Shaping an antibody interface against a DUF2187 protein

How can one antibody surface accommodate acidic, basic and oily side chains at once? This site on the DUF2187 domain-containing protein from Loigolactobacillus presents an acidic loop, strands that mix lysines with hydrophobic residues, and a leucine-bearing helix.

The target sequence is: MSKSNAKVGMIVTVKATEDMQAPFKGRIEKVYENAALLTITDYDARDELNVKALHDKIVVSLKQLKKVS

The starting antibody Fv is: VH: QVQLQESGPGLVKPSQTLSLTCSFSGFSSDYLRLTFGWIRQPSGKGLEWLAHIGYEDITDYNPSLKSRLTISKDTSKNQVSLKITSVTAADTAVYFCAHILIRYRAFDYWGQGTLVTVSS VL: DIQMTQSTSSLSASVGDRVTITCRASQSVRSILNWYQQKPGKAVKLLIYYASSLQSGVPSRFSGSGSGTDYTLTISSLQQEDFATYFCQQFYDLPLTFGQGTKLEIK

Co-folded model of the target and the binder:
């Protein structure tokens, strides 16, 4: 996803990252030059404790984001 | 090659503020994605977790020390810092910084540590 | 707070021995339990995460086992470089806590 297409409030799907075991959904909170801060909204049960440790927040490369809605 | 290096004052007097810096390099991930913590070890004793800082400077502190601790990250300098106010002899320890890989819930890379002595 | 107890503070062994170090949590840590190796003047090294998963670059003679409250680190054939202090650590809940350490010494 390009920076110009990433908008605050947008729901995105993210592939598994270094900090998460499985793909997840998040809401964009901030957009950086090459990354976005997400609030994690939907996640696999394997990641329950990882999401707790992250306080529901993760920074992900824009290249890994796919629009849901 | 991942590297972490602690830097500290060596000697601090009681009641003063202890300031520590950890310089990091060699991570392939964006600095914004990295989570770091501070751990200390008094001589001949066990390890004590102090604090960690991650995305958007989200922090967790050891509750037994929280009122005296401040952890921060400086994006422009590739540094993580820890301050401990009102130090006593009980704060004499080797201080380590370490990277946290959240997926493994582990401290996967550590610095070599820096000794801080609190003495009159 | 979850207390981590390593009941043996010091253990003597010879090269080639099979060594077991134990760690007990005051409540279940659901296998979110790590083992570290510490040598004087060197960076602490992660050996085992999630109770039994071997960290990259760690020799296969190291293994971890256990669940719930009881965990073990095993060195199947002790080498000269394995004389060090070993710590368990739980990452299940805050505050993060470590065992007191077990020093492995040459016999």
């Amino acid at each position: 996803m390009s920076k110009s297409n990433a908008k605050v409030g947008m729901i995105v799907t993210v592939k598994a990252t270094e900090d998460m075991q499985a793909p997840f959904k998040g809401r964009i909170e901030k957009v950086y030059e090459n990354a976005a801060l997400l609030t994690i909204t939907d996640y696999d049960a394997r990641d329950e404790l990882n999401v707790k440790a992250l306080h529901d927040k993760i920074v992900v490369s824009l290249k890994q984001l796919k629009k849901v809605s | 090659q991942v590297q972490l290096q602690e830097s500290g004052p060596g000697l601090v007097k009681p009641s003063q503020t202890l300031s520590l810096t950890c310089s990091f390099s060699g991570f392939s991930s964006d600095y914004l994605r990295l989570t770091f913590g501070w751990i200390r070890q008094p001589s001949g004793k066990g390890l004590e977790w102090l604090a960690h800082i991650g995305y958007e400077d989200i922090t967790d502190y050891n509750p037994s020390l929280k009122s005296r601790l401040t952890i921060s990250k400086d994006t422009s300098k590739n540094q993580v810092s820890l301050k401990i106010t009102s130090v006593t002899a009980a704060d004499t320890a080797v201080y380590f910084c370490a990277h946290i890989l959240i997926r493994y819930r582990a401290f996967d890379y550590w610095g070599q540590g820096t000794l801080v002595t609190v003495s009159s | 707070d979850i207390q981590m107890t390593q009941s043996t503070s010091s253990l003597s062994a010879s090269v080639g021995d099979r060594v077991t170090i134990t760690c007990r949590a005051s409540q279940s840590v659901r296998s979110i339990l790590n083992w570290y190796q510490q040598k004087p003047g060197k960076a602490v090294k992660l050996l085992i995460y999630y109770a039994s998963s071997l960290q990259s670059g760690v020799p296969s003679r190291f293994s971890g086992s256990g669940s719930g409250t009881d965990y073990t680190l095993t060195i199947s054939s002790l080498q000269q470089e394995d004389f060090a202090t070993y710590f368990c650590q739980q990452f299940y809940d805050l505050p993060l806590t470590f065992g007191q350490g077990t020093k492995l010494e040459i016999k």

Every structure and binding outcome here comes from computation, not experiment. The prefixes H: and L: mark the antibody's heavy and light chains, and unprefixed residues belong to the target. Numbering runs sequentially along each chain. Each trial is compared with the reference, the best design so far.

What do H:E56T and L:Y50W do to binding? They are predicted to impair it, so the start remains the reference. H:Glu56 forms a salt bridge with Lys30, hydrogen-bonds to Tyr32 and rests against Leu37, while L:Tyr50 only grazes Gln21 and Asn50. The variant cannot be placed reliably. A short, neutral threonine probably forfeits the glutamate's interactions, though the tryptophan may also contribute.

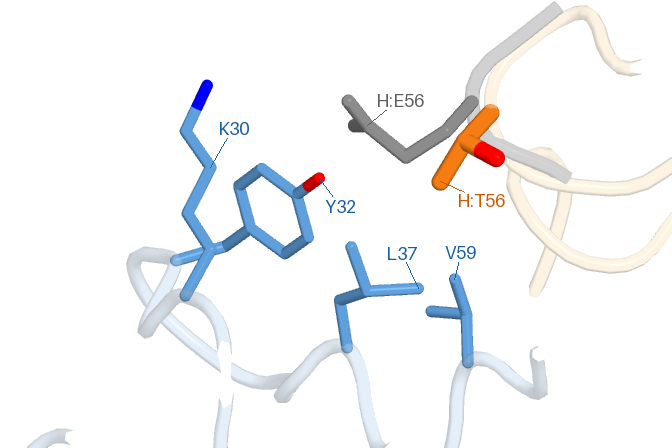
H:E56T is shown near Lys30, Tyr32 and Leu37, with the old side chain gray, the new one orange and target residues blue. In every panel, a dashed line is a polar contact in that particular model; only those that persist from model to model count as bonds in the text.

Does the variant with H:Y55V and L:I32V bind less well than the reference? No, it is predicted to bind better, and both substitutions carry forward. H:Val55 keeps the tyrosine's contacts with Lys57 and Val59 but gives up Leu54, Ile58 and a hydrogen bond to Asp19. Neighbouring H:Glu56 gains packing against Lys30, so a smaller residue may help CDR-H2 settle against the strands. Either light-chain residue merely brushes Leu49.

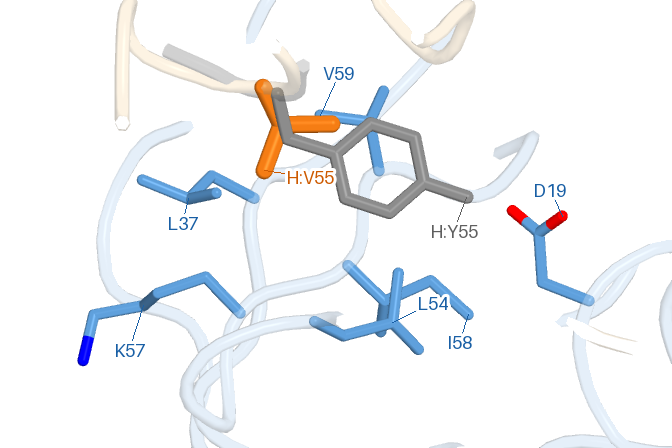
H:Y55V is shown with Asp19, Leu54, Lys57, Ile58 and Val59.

Is it true that H:D60F with H:I102P weakens binding? Yes, predicted binding is far weaker, and the reference stands. H:Asp60 hydrogen-bonds to His55, and H:Ile102 nestles among Asp19, Asn50, Ala53 and Leu54. No dependable binding geometry emerges for the variant. Phenylalanine's side chain cannot make that hydrogen bond, and proline may distort CDR-H3.

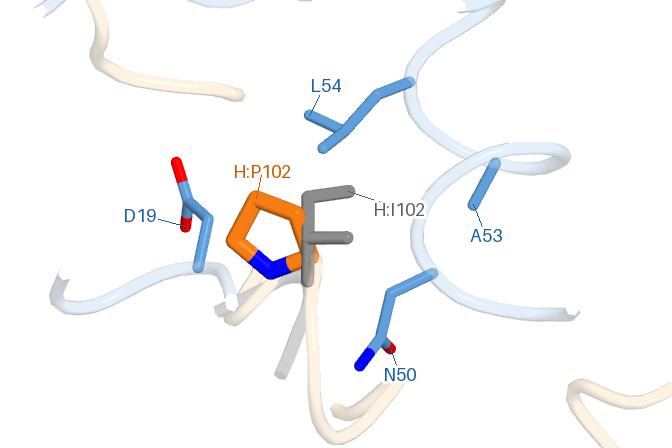
H:I102P, laid onto the earlier design's pose, is shown with Asp19, Asn50, Ala53 and Leu54.

How does predicted affinity change with H:I58M and H:R103T? It falls, and neither is kept. Methionine retains the isoleucine's contact with His55 but loses Lys57. H:Arg103 lies along Glu18, Asp19 and Gln21; threonine trades Gln21 for Met20 and hydrogen-bonds to the Glu18 backbone. That bond may not repay the loss of positive charge beside an acidic loop.

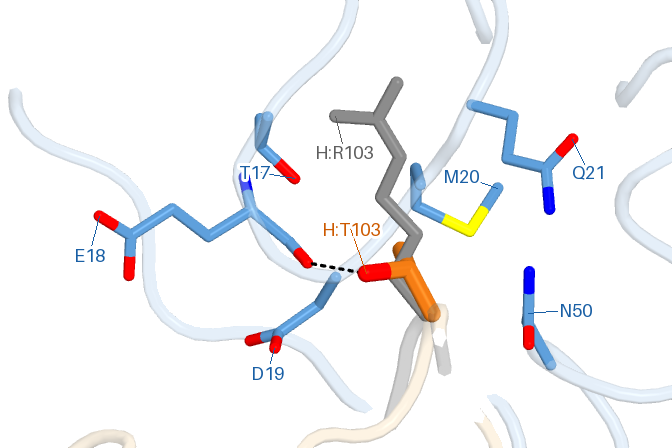
H:R103T is shown beside the target loop from Thr17 to Gln21.

If H:V55D and L:V32F are introduced, what happens to binding? Predicted binding decreases sharply, leaving the reference unchanged. The variant has no trustworthy placement. Aspartate puts a charge where valine meets Lys57 and Val59, which could be costly to bury even near a lysine. Phenylalanine adds bulk at a position that scarcely reaches Leu49.

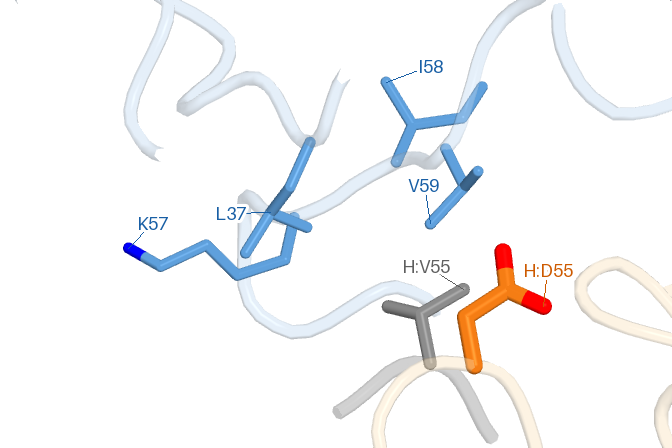
H:V55D is shown with Leu37, Lys57, Ile58 and Val59.

What is the effect of H:L101D with H:I102P? They greatly impair modelled binding and are dropped. H:Leu101 leans on Glu18, so an aspartate there probably meets repulsion. Proline again replaces the isoleucine that spans the target's loop and helix. With no reliable model of this complex, either or both could be responsible.

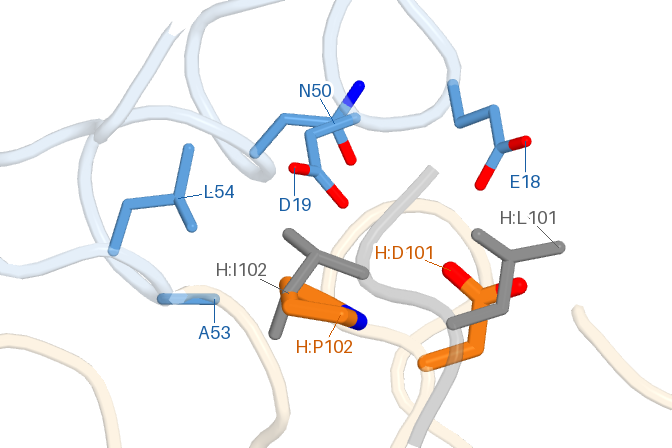
H:L101D and H:I102P are shown with Glu18, Asp19, Asn50, Ala53 and Leu54.

Does the variant with H:R33E and H:R103Y bind less well? Yes, far less well in the prediction, so both arginines stay. H:Arg33 forms salt bridges with Glu18 and Asp19 and touches Val59, while H:Arg103 lies against the same acids. The variant's position is uncertain, but removing both positive charges and adding a negative one plausibly turns attraction into repulsion.

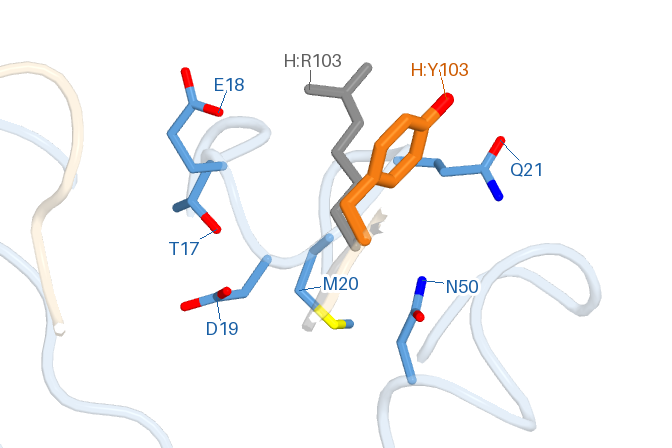
H:R103Y is shown with Glu18, Asp19, Met20 and Gln21.

Would a colleague be justified in expecting poorer binding from H:V55Y with L:Y92L? Yes, computed binding is poorer, and the reference holds. The restored tyrosine regains Leu54, Ile58 and its hydrogen bond to Asp19, while H:Glu56 loses its packing against Lys30. L:Leu92 still meets Leu49. Together with the second trial, this suggests that valine suits H:55 better despite touching less, although neither trial isolates it.

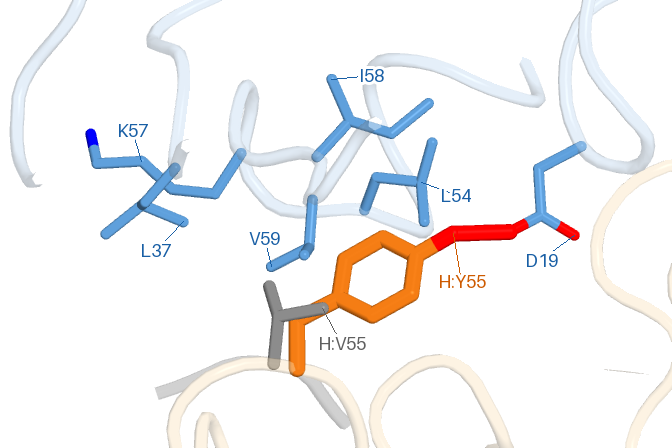
H:V55Y is shown with Asp19, Leu54, Lys57, Ile58 and Val59.

What change in predicted affinity follows H:I58L and H:I102L? It falls, so the isoleucines remain. H:Leu58 preserves the contacts with His55 and Lys57, but H:Leu102 keeps only Leu54, losing Asp19, Asn50 and Ala53. Side-chain shape at H:102 therefore seems to matter. New hydrogen bonds from H:Arg33 and H:Arg103 to the target backbone apparently do not compensate.

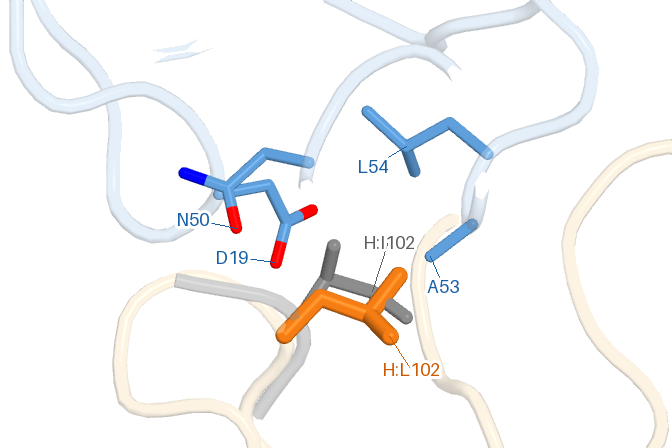
H:I102L is shown with Asp19, Asn50, Ala53 and Leu54.

What happens when H:E56F and H:I102Q go in together? Expected binding decreases steeply, and both are set aside. No convincing arrangement of the complex is found. Phenylalanine cannot reproduce the glutamate's polar bonds to Lys30 and Tyr32, and glutamine's amide may sit poorly where isoleucine covers Ala53 and Leu54.

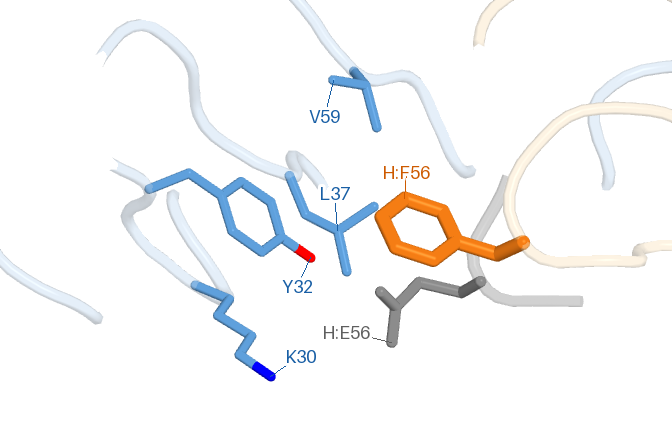
H:E56F is shown with Lys30, Tyr32, Leu37 and Val59.

What do H:R103N and L:Y92W do to binding? They impair it in the model, and neither carries forward. Asparagine hydrogen-bonds to Gln21 and Asn50 but loses the arginine's contact with Glu18. Tryptophan, like tyrosine, rests on Leu49. New hydrogen bonds may again be a poor exchange for arginine's reach and charge, though the larger ring could share the cost.

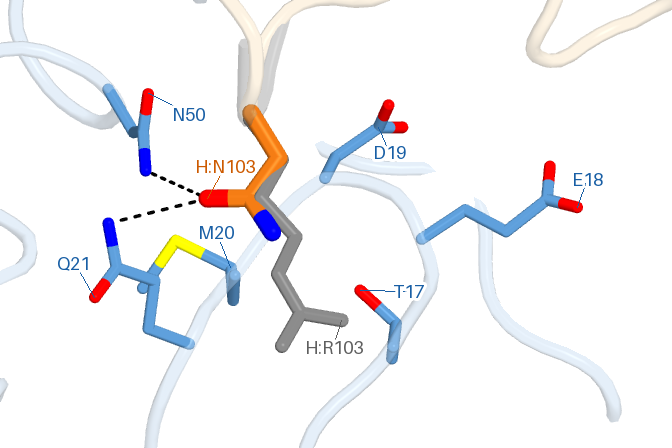
H:R103N is shown with Glu18, Asp19, Gln21 and Asn50.

Does the variant with H:I102W and H:R105L bind less well than the reference? No, it is predicted to bind better and becomes the reference. Tryptophan keeps Asp19, Ala53 and Leu54 but loses Asn50. H:Leu105 now touches Asn50, whereas the arginine touches Leu49. A neutral, hydrophobic side chain may suit this helix, which carries its own positive charge at Lys52, but the two effects are not separated here.

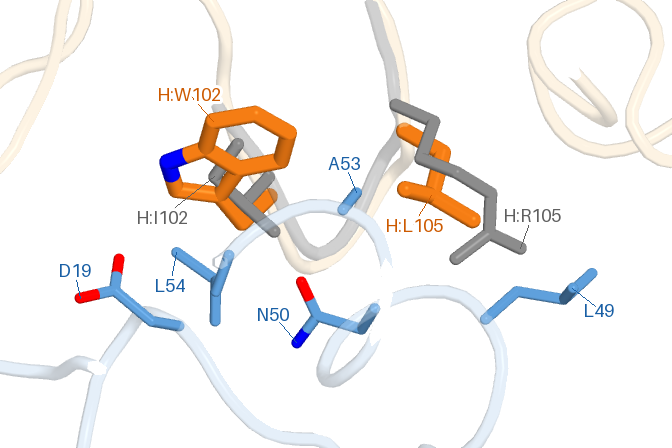
H:I102W and H:R105L are shown with Asp19, Leu49, Asn50, Ala53 and Leu54.

Is it true that H:W102I with L:S31N gives poorer binding? No, predicted binding is stronger, and both are kept. Isoleucine recovers Asn50, retains Asp19 and Leu54, and gives up Ala53. Elsewhere, H:Arg103 gains a hydrogen bond to the Met20 backbone, and L:Asp93 gains a salt bridge with Lys52. Neither residue at L:31 touches the target consistently, so contacts do not explain any role it has. With the tryptophan gone, H:Leu105 looks the likelier source of the previous gain.

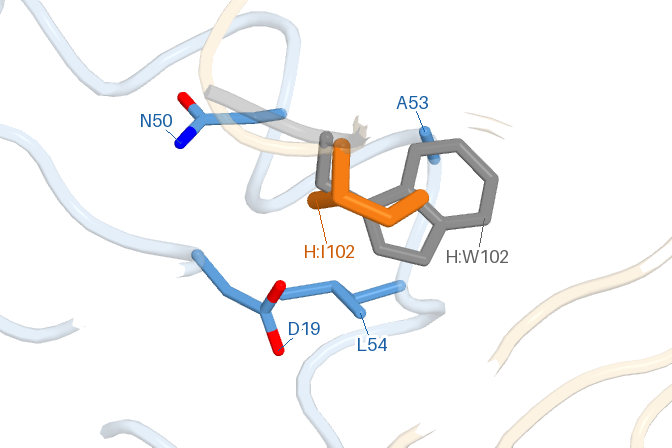
H:W102I is shown with Asp19, Asn50, Ala53 and Leu54.

How does predicted affinity respond to H:I58Q and H:R103Y? It falls a long way, and the reference stays. Glutamine keeps His55 but loses Lys57. Tyrosine still covers the acidic loop, yet lacks the arginine's charge and its hydrogen bonds to the Thr17 and Met20 backbones. H:Arg33 also loses packing against Asp19 and Val59, suggesting a wider disturbance.

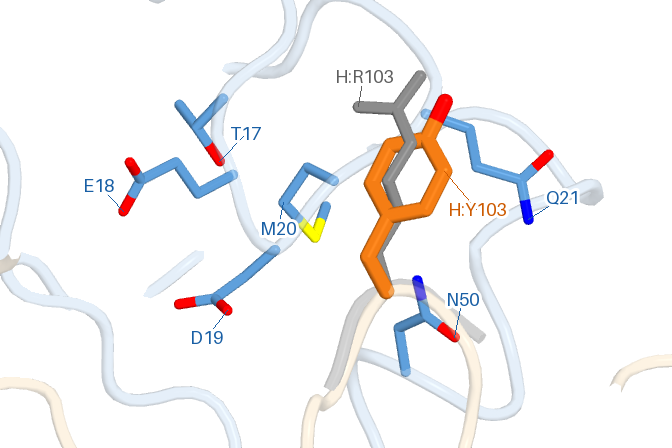
H:R103Y is shown beside the target loop from Thr17 to Gln21.

If H:D60N and L:D93L are introduced, what happens to binding? Computed binding decreases greatly, and neither is adopted. Asparagine keeps the hydrogen bond to His55 but no longer packs against it. Leucine loses the salt bridge with Lys52 and finds no lasting contact in its place. That missing charge pair is a likely cause, though both substitutions may contribute.

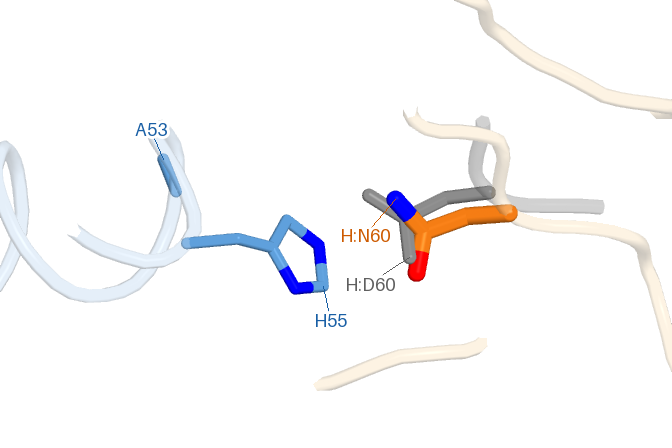
H:D60N is shown with Ala53 and His55.

The best design overall comes from the thirteenth trial. It differs from the start by H:Y55V, H:R105L, L:S31N and L:I32V, and is predicted to bind far better, with a confidently modelled interface.

Its sequence is: VH: QVQLQESGPGLVKPSQTLSLTCSFSGFSSDYLRLTFGWIRQPSGKGLEWLAHIGVEDITDYNPSLKSRLTISKDTSKNQVSLKITSVTAADTAVYFCAHILIRYLAFDYWGQGTLVTVSS VL: DIQMTQSTSSLSASVGDRVTITCRASQSVRNVLNWYQQKPGKAVKLLIYYASSLQSGVPSRFSGSGSGTDYTLTISSLQQEDFATYFCQQFYDLPLTFGQGTKLEIK

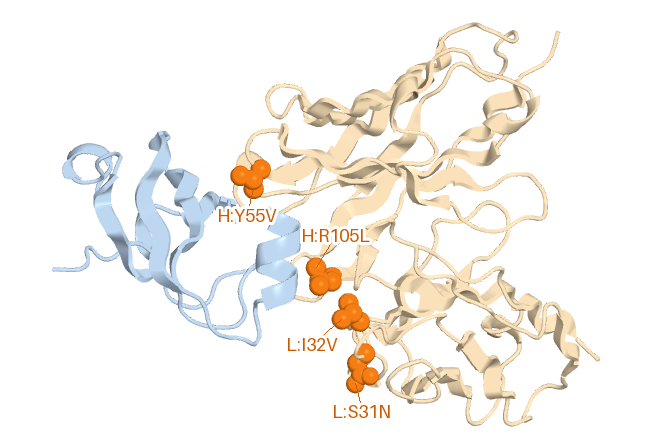
The final complex is shown with the target pale blue, the binder pale orange and side chains that differ from the start as orange spheres.

The predictions favor a binder that matches charge locally. At the acidic loop, they favor H:Arg33 pairing with Glu18 and Asp19, and H:Arg103 reaching the backbone. They favor aspartates at H:60, beside His55, and L:93, opposite Lys52. Glutamate also appears preferable at H:56, although in the final model it only packs against Leu37.

Between these charges, the favored side chains are mostly aliphatic: H:Val55 and H:Ile58 near Lys57, and H:Ile102 and H:Leu105 against the helix, where L:Tyr92 covers Leu49. Because substitutions come in pairs, each preference is an inference. On that basis, the predictions argue against proline or glutamine at H:102, aspartate at H:55, acids facing Glu18 and Asp19, and trading a well-placed charge for extra hydrogen bonds.